The target is thioredoxin from Pancrustacea.

Target sequence: MGAVRVINDDGQFHGEMSNAGTKLVVVDFTATWCGPCQRIAPVFEQLSVKYLNAVFLKVDVDKYAETAAGQGVSAMPTFIFYRNRTRLGLCQGADPSGLTHVRGFV

Starting nanobody (both chains numbered sequentially): QVQLVESGGGLVQAGGSLRLSCAASGSISNAKAAGWYRQAPGKQRELVAAISSKGFLSYADSVKGRFTLSRDNAKNTVYLQMNSLKPEDTAVYYCNVRKRVNYWGQGTQVTVSS

The predicted pose of the binder on its target:
Amino acid sequence: MGAVRVINDDGQFHGEMSNAGTKLVVVDFTATWCGPCQRIAPVFEQLSVKYLNAVFLKVDVDKYAETAAGQGVSAMPTFIFYRNRTRLGLCQGADPSGLTHVRGFV
Amino acid sequence: QVQLVESGGGLVQAGGSLRLSCAASGSISNAKAAGWYRQAPGKQRELVAAISSKGFLSYADSVKGRFTLSRDNAKNTVYLQMNSLKPEDTAVYYCNVRKRVNYWGQGTQVTVSS
């Protein structure tokens, strides 16, 4: 519970958004070739177990480029915060301080 | 088989700029990613900047805002514009193209003096 959910297809992304209800959804847009993405991944996992009332998703942009582009992602890592399918904000880069937004949105 | 040739390295004073070029012998438009890594003495090779075939970018946090990666698919070339250089940017810079396998250049030395 609270663990990061890895998106396996484009339909699953939209399904997770629908199934979240009014919960905060935080999406990590990442790639296997992205060193900074790998360095910050443990922080994202820690947040997923700390904030059990939020949904944490991981999207590989190489596998799901249309989903990532449709959400306006251009650089990795990008973390986007949603509620009720509405984007609340984003942060880019491997700086953990950007992820403190989770506390403010929960 | 893809051959990669780097150019543009050299010695520069802190605060200066350099532009690295990497010419590929084959198409890079369908590569999974293309970009630059660097390795300083005694350190592991690290990603500096890379771009995917769909235009997704990643920069190391230490270079973000100072370095700009660009790609010219028609010339099969990637460029790294390095501004506001610091002594800690001193390293060998390697071009990388990821297809089914990783292709690497021989490296080009960048030395930033204080």
């Amino acid at each position: 519970m609270g663990a990061v959910r890895v998106i396996n297809d484009d339909g699953q992304f939209h399904g997770e958004m629908s199934n979240a209800g009014t919960k905060l959804v935080v999406v990590d847009f990442t790639a296997t070739w992205c060193g900074p993405c790998q360095r910050i991944a443990p922080v994202f996992e820690q947040l997923s177990v700390k904030y059990l009332n939020a949904v944490f998703l991981k999207v590989d942009v190489d596998k799901y480029a249309e989903t990532a582009a449709g959400q306006g992602v251009s650089a990795m890592p990008t973390f986007i915060f949603y509620r009720n399918r509405t984007r609340l904000g984003l942060c880019q880069g491997a700086d953990p301080s950007g992820l403190t937004h989770v506390r403010g949105f929960v | 088989q893809v051959q990669l040739v780097e150019s543009g390295g050299g010695l520069v004073q802190a605060g200066g700029s350099l532009r690295l070029s990497c010419a590929a012998s084959g198409s890079i438009s369908n590569a999974k990613a293309a970009g630059w890594y660097r390795q300083a003495p005694g350190k592991q090779r690290e990603l500096v900047a890379a771009i995917s075939s769909k235009g997704f970018l990643s920069y190391a946090d230490s270079v973000k805002g100072r370095f700009t990666l660009s790609r010219d698919n028609a010339k099969n070339t990637v460029y790294l514009q390095m501004n506001s250089l610091k002594p800690e940017d001193t390293a060998v810079y390697y071009c990388n193209v990821r297809k089914r396998v990783n292709y690497w250049g021989q490296g080009t030395q960048v030395t930033v003096s204080s």

All structures and binding outcomes here are computed predictions, not measurements.

The first design changes L57Y and S58M in the binder's CDR2, and this variant is predicted to bind the target worse than the starting sequence. Originally, L57 forms backbone-to-backbone hydrogen bonds with target S74 and M76 and lies against target A75. S58 touches target W33 and C34 and hydrogen-bonds to the backbone of target M76. The variant has no reliable pose, so its contacts are unknown. Both side chains grow and may crowd these loops, but their effects cannot be separated here. The starting sequence remains the template, the best design so far.

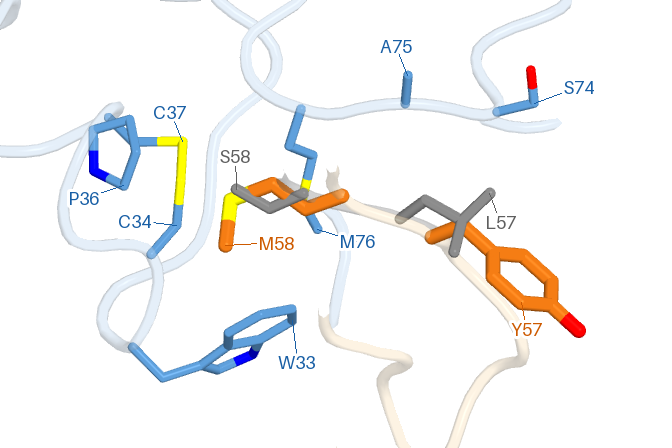
L57Y and S58M near target W33, C34 and S74 to M76, with old side chains in gray, new ones in orange and target residues in blue. These views use one predicted model apiece and draw its polar contacts as dashes; the description keeps to bonds found in a majority of the models.

Per the model, S58A with Y59L, both in CDR2, probably enhances recognition of the target. A58 gives up the serine's hydrogen bond but stays against target W33 and C34, while L59, like the tyrosine, only grazes target P36 and M76. In the framework, binder L47 gains contact with target P36, and binder D61 gains a hydrogen bond to the backbone of target D95. A small nonpolar group may suit the surface around position 58, although either change could be responsible. Both enter the template.

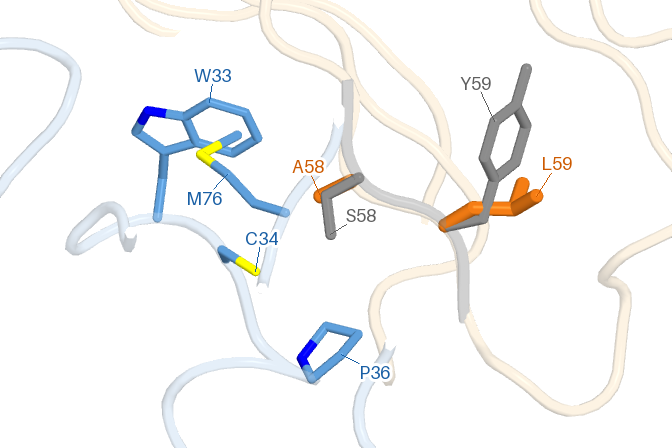
S58A and Y59L with target W33, C34, P36 and M76.

Versus the template, S52N in CDR2 is predicted to bind better. The serine only rests against target W33. Asparagine keeps that contact and adds a hydrogen bond to target D62, plausibly because its amide reaches farther and can donate to the carboxylate. N52 is carried forward.

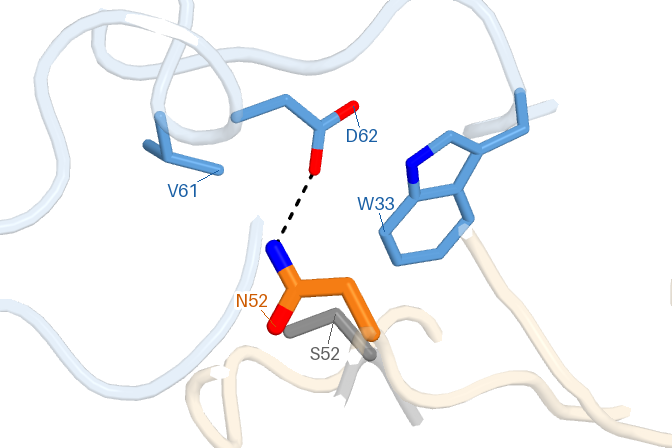
S52N with target W33, V61 and D62.

Together, N52T and K54V in CDR2 push predicted binding sharply downward. In the template, N52 contacts target W33 and D62, and K54 lies against A65 in a target helix. The variant has no dependable pose. Short, branched side chains may fail to reach these partners, and valine also removes a positive charge, but neither change is tested alone. Both are discarded.

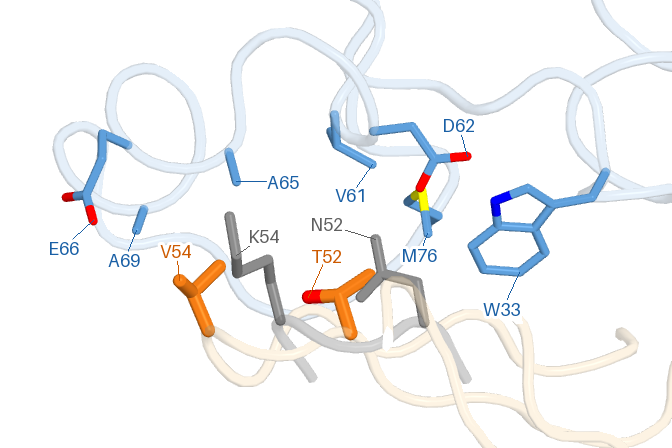
N52T and K54V with nearby target residues, including W33, D62, A65 and E66.

The predicted effect of F56L in CDR2, judged against the template, is a large reduction in binding. F56 covers a mostly hydrophobic target patch made of V61, A65, A68, A69, V73, S74 and M76. With leucine, the model cannot place the binder with confidence. Leucine is also hydrophobic, which suggests that the size and flat shape of the ring matter. F56 stays.

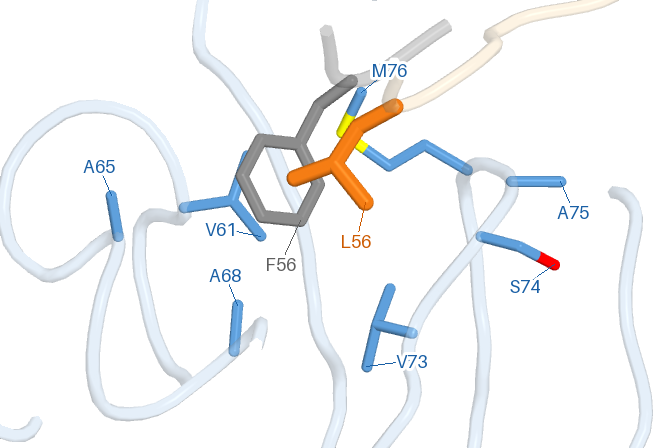
F56L with the target patch that includes V61, A65, A68, V73 and M76.

In this binder, L59G in CDR2 does not appreciably alter predicted binding. Leucine and glycine both make only marginal contact with target P36 and M76. Binder A58 picks up target M76, while binder L47 loses target C34. The side chain at position 59 appears to contribute little, which hints that S58A drives the earlier gain. The template keeps L59.

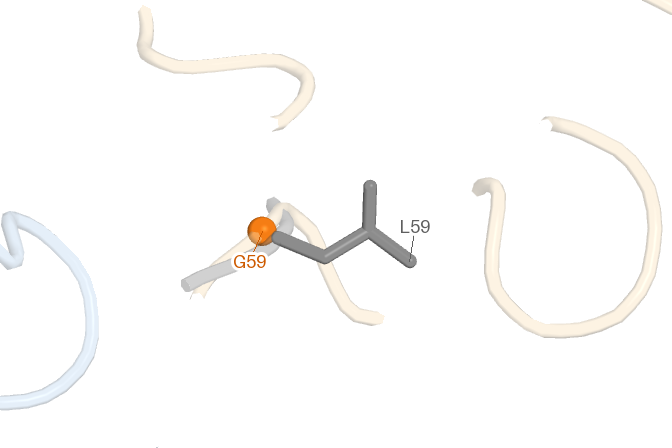
L59G, with no target residue close enough to be drawn.

The F56H variant is predicted to bind the target far worse. No trustworthy pose emerges to replace the phenylalanine's contacts across the patch from target V61 to M76. Histidine retains a flat aromatic ring, but a smaller and more polar one, probably a poor match for valine, alanine and methionine side chains. The change is rejected.

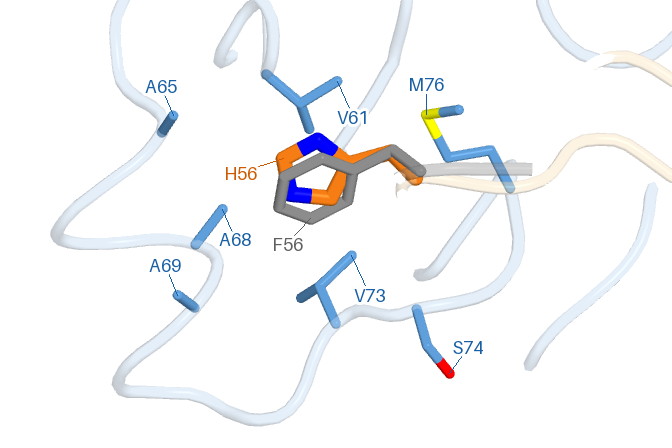
F56H with target residues including V61, A65, A68, A69, V73 and M76.

According to the model, N52S in CDR2 with R98W in CDR3 probably impairs recognition of the target. Serine keeps the contact with target W33 but loses the hydrogen bond to target D62. W98 packs against target W33, which the arginine only brushes. Because this design reverses the favorable S52N change, the lost hydrogen bond is a likely cause, and any benefit from tryptophan is too small to offset it. Neither change is kept.

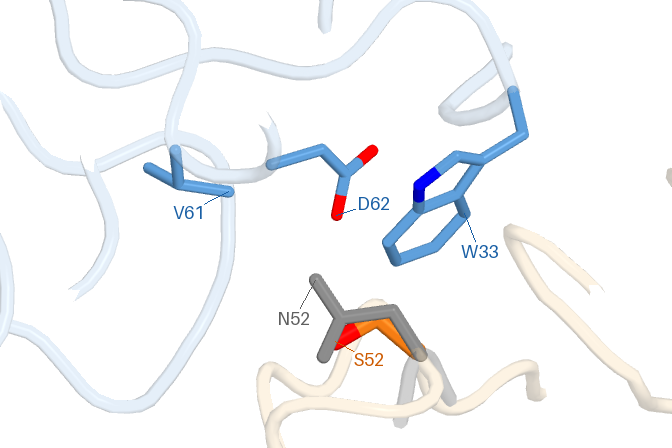
N52S with target W33, V61 and D62.

Compared with the template, A58L in CDR2 is expected to bind far worse. Alanine sits against target W33 and C34, whereas the leucine variant yields no reliable pose. The space probably cannot hold a large side chain, which also fits the poor result with methionine in the first design. A58 is retained.

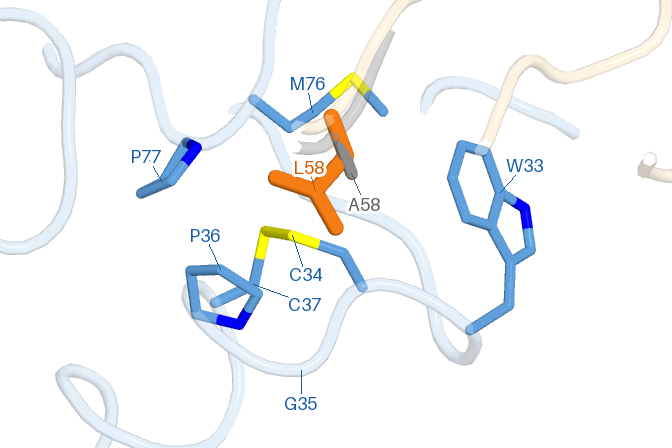
A58L laid onto the earlier design's pose, with target residues including W33, C34, P36 and M76.

The CDR2 pair I51Y and A58G pushes computed binding steeply downward. In the template, I51 has only slight contact with target W33, and A58 meets target W33 and C34. The model finds no convincing pose for the variant. Glycine removes the contacting methyl group and loosens the backbone, while tyrosine may disturb the binder's own packing. Either could explain the loss, and both are dropped.

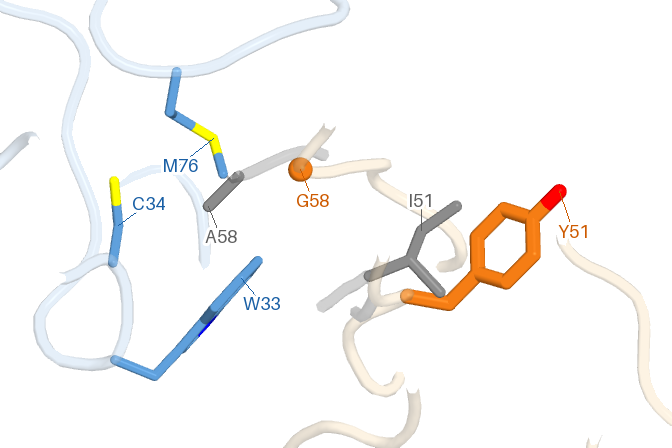
I51Y and A58G with target W33, C34 and M76.

The effect of A50S in CDR2 with R98S in CDR3, judged against the template, is a reduction in predicted binding. S50 still lies against target W33, but brings a polar hydroxyl to the indole ring. S98 loses the arginine's faint contact with that ring, and binder L47 loses target C34. A more polar, less complete cover for the target tryptophan may be the cause, though the share of each change is unknown. The template is unchanged.

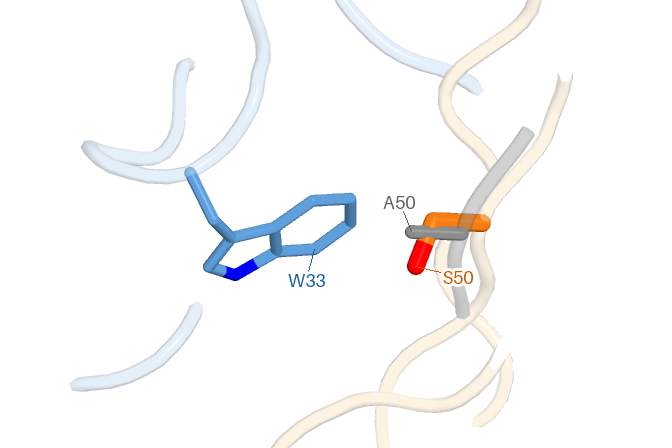
A50S with target W33.

In this binder, L57Y alone boosts predicted binding. Tyrosine preserves the backbone hydrogen bonds to target S74 and M76 and the contact with target A75, and adds packing against target S74. Binder A58 meanwhile trades target W33 for M76. The broad ring probably covers more of this target loop than leucine does. The result points to S58M as the liability in the first design, although the template has changed since then. Y57 is carried forward.

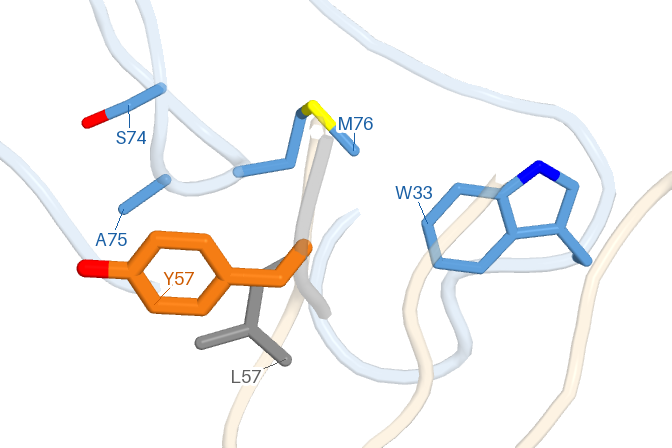
L57Y with target W33, S74, A75 and M76.

The F56L variant, now made with Y57 present, is predicted to bind the target far worse. This time a pose is available: leucine reaches only target V61 and M76, losing A65, A68, A69, V73 and S74. Binder A58 regains target W33, evidently without compensating. This supports the inference that leucine cannot span the patch, and F56 remains.

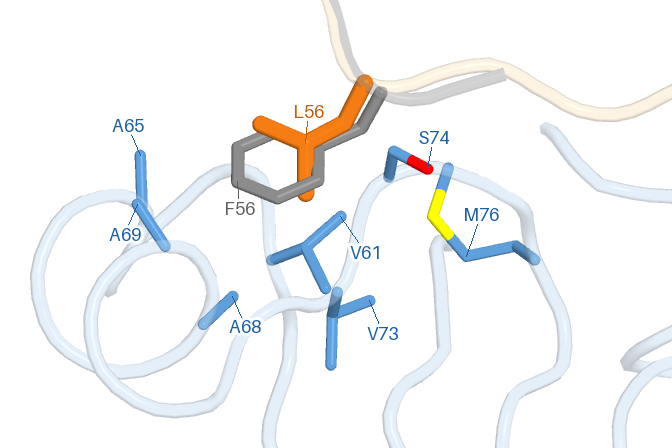
F56L with target V61, A65, A68, A69, V73, S74 and M76.

Per the model, F56I with Y57M in CDR2 probably impairs recognition severely. I56 touches target V61, S74, A75 and M76 but loses V73 and the helix alanines A65, A68 and A69. M57 keeps the backbone hydrogen bonds without the tyrosine's packing on target S74 and A75. Binder Y37 gains a hydrogen bond to the backbone of target W33, and binder A58 again touches that residue. These gains apparently cannot replace the two rings, whose separate contributions are unresolved here. Both changes are discarded.

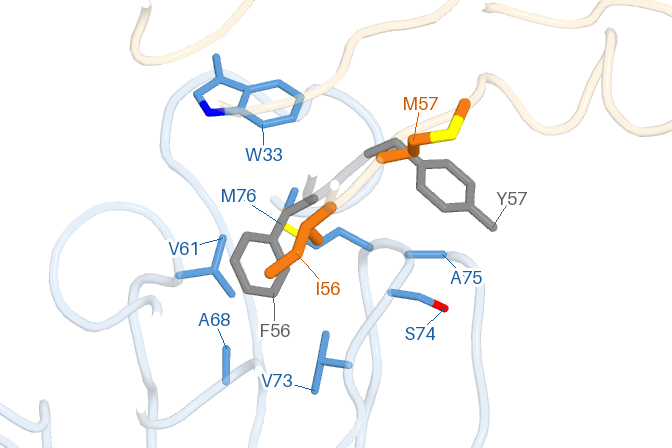
F56I and Y57M with target residues including V61, A68 and V73 to M76.

Versus the template, R98K with N102S, both in CDR3, is predicted to bind better. Arginine in this template packs against target W33, and lysine does the same. Neither asparagine nor serine at position 102 holds a steady contact with the target, and binder A58 loses target M76. The contacts do not explain the gain, and neither change can be credited alone. Both join the template.

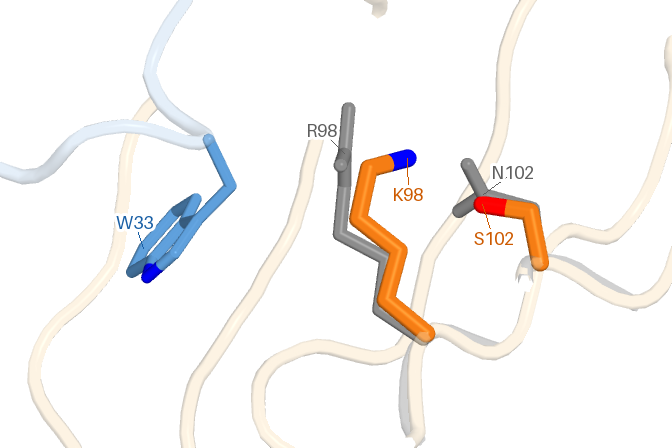
R98K and N102S with target W33.

The change N52E in CDR2 drives predicted binding far downward. The asparagine packs against target W33 and hydrogen-bonds to target D62, while the glutamate variant has no reliable pose. Glutamate is longer, lacks the amide donor and would put a negative charge near the target aspartate, so repulsion is a likely cause. N52 stays.

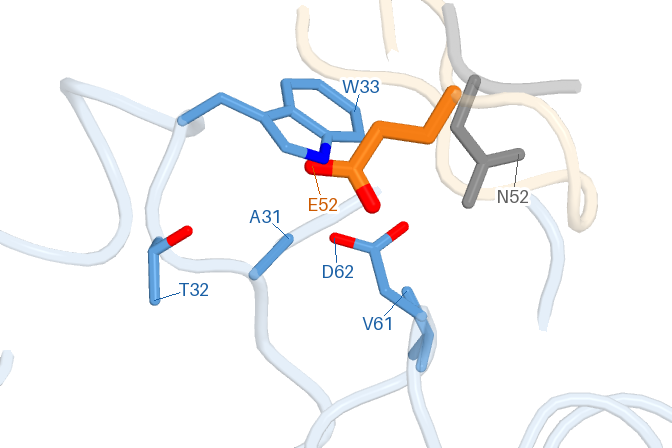
N52E laid onto the earlier design's pose, with target residues including W33, V61 and D62.

The best design overall carries S52N, L57Y, S58A, Y59L, R98K and N102S. It has a confidently modelled interface and is predicted to bind far better than the starting nanobody.

Final sequence: QVQLVESGGGLVQAGGSLRLSCAASGSISNAKAAGWYRQAPGKQRELVAAINSKGFYALADSVKGRFTLSRDNAKNTVYLQMNSLKPEDTAVYYCNVKKRVSYWGQGTQVTVSS

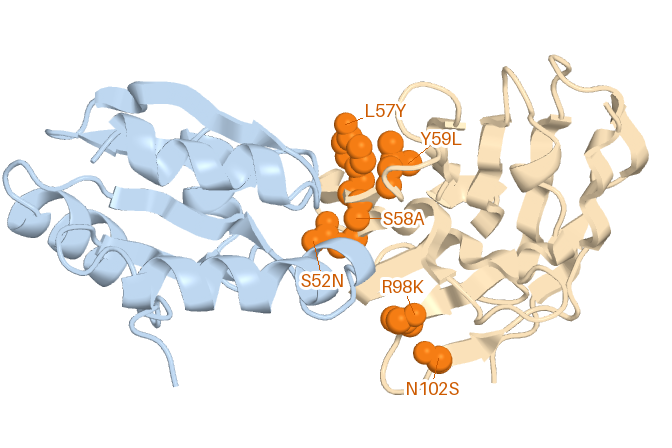
The final complex, with the target in pale blue, the binder in pale orange and the side chains that differ from the start as orange spheres.

For this target, the predictions favor an interface carried mainly by CDR2. They favor phenylalanine at binder position 56, spanning the hydrophobic patch around target V61, A65, A68, A69, V73 and M76. At position 57 they favor tyrosine, with its backbone paired to target S74 and M76 and its ring covering that loop. Position 58 does best with a small alanine against target C34, and position 52 with an asparagine that touches target W33 and hydrogen-bonds to target D62. Binder A33, A50 and K98 also surround target W33. Binder K54 contacts target A65, and framework L47 and D61 reach target C34 and the backbone of A94, though none of these is tested alone. The side chain at position 59 seems to matter little.

The predictions argue against aliphatic or smaller polar replacements at 56, bulk at 58, and negative charge or loss of the amide at 52. Glycine at 58, tyrosine at 51, valine at 54, methionine at 57, serine at 50, and serine or tryptophan at 98 occur only in unfavorable pairs, so the case against each is less certain.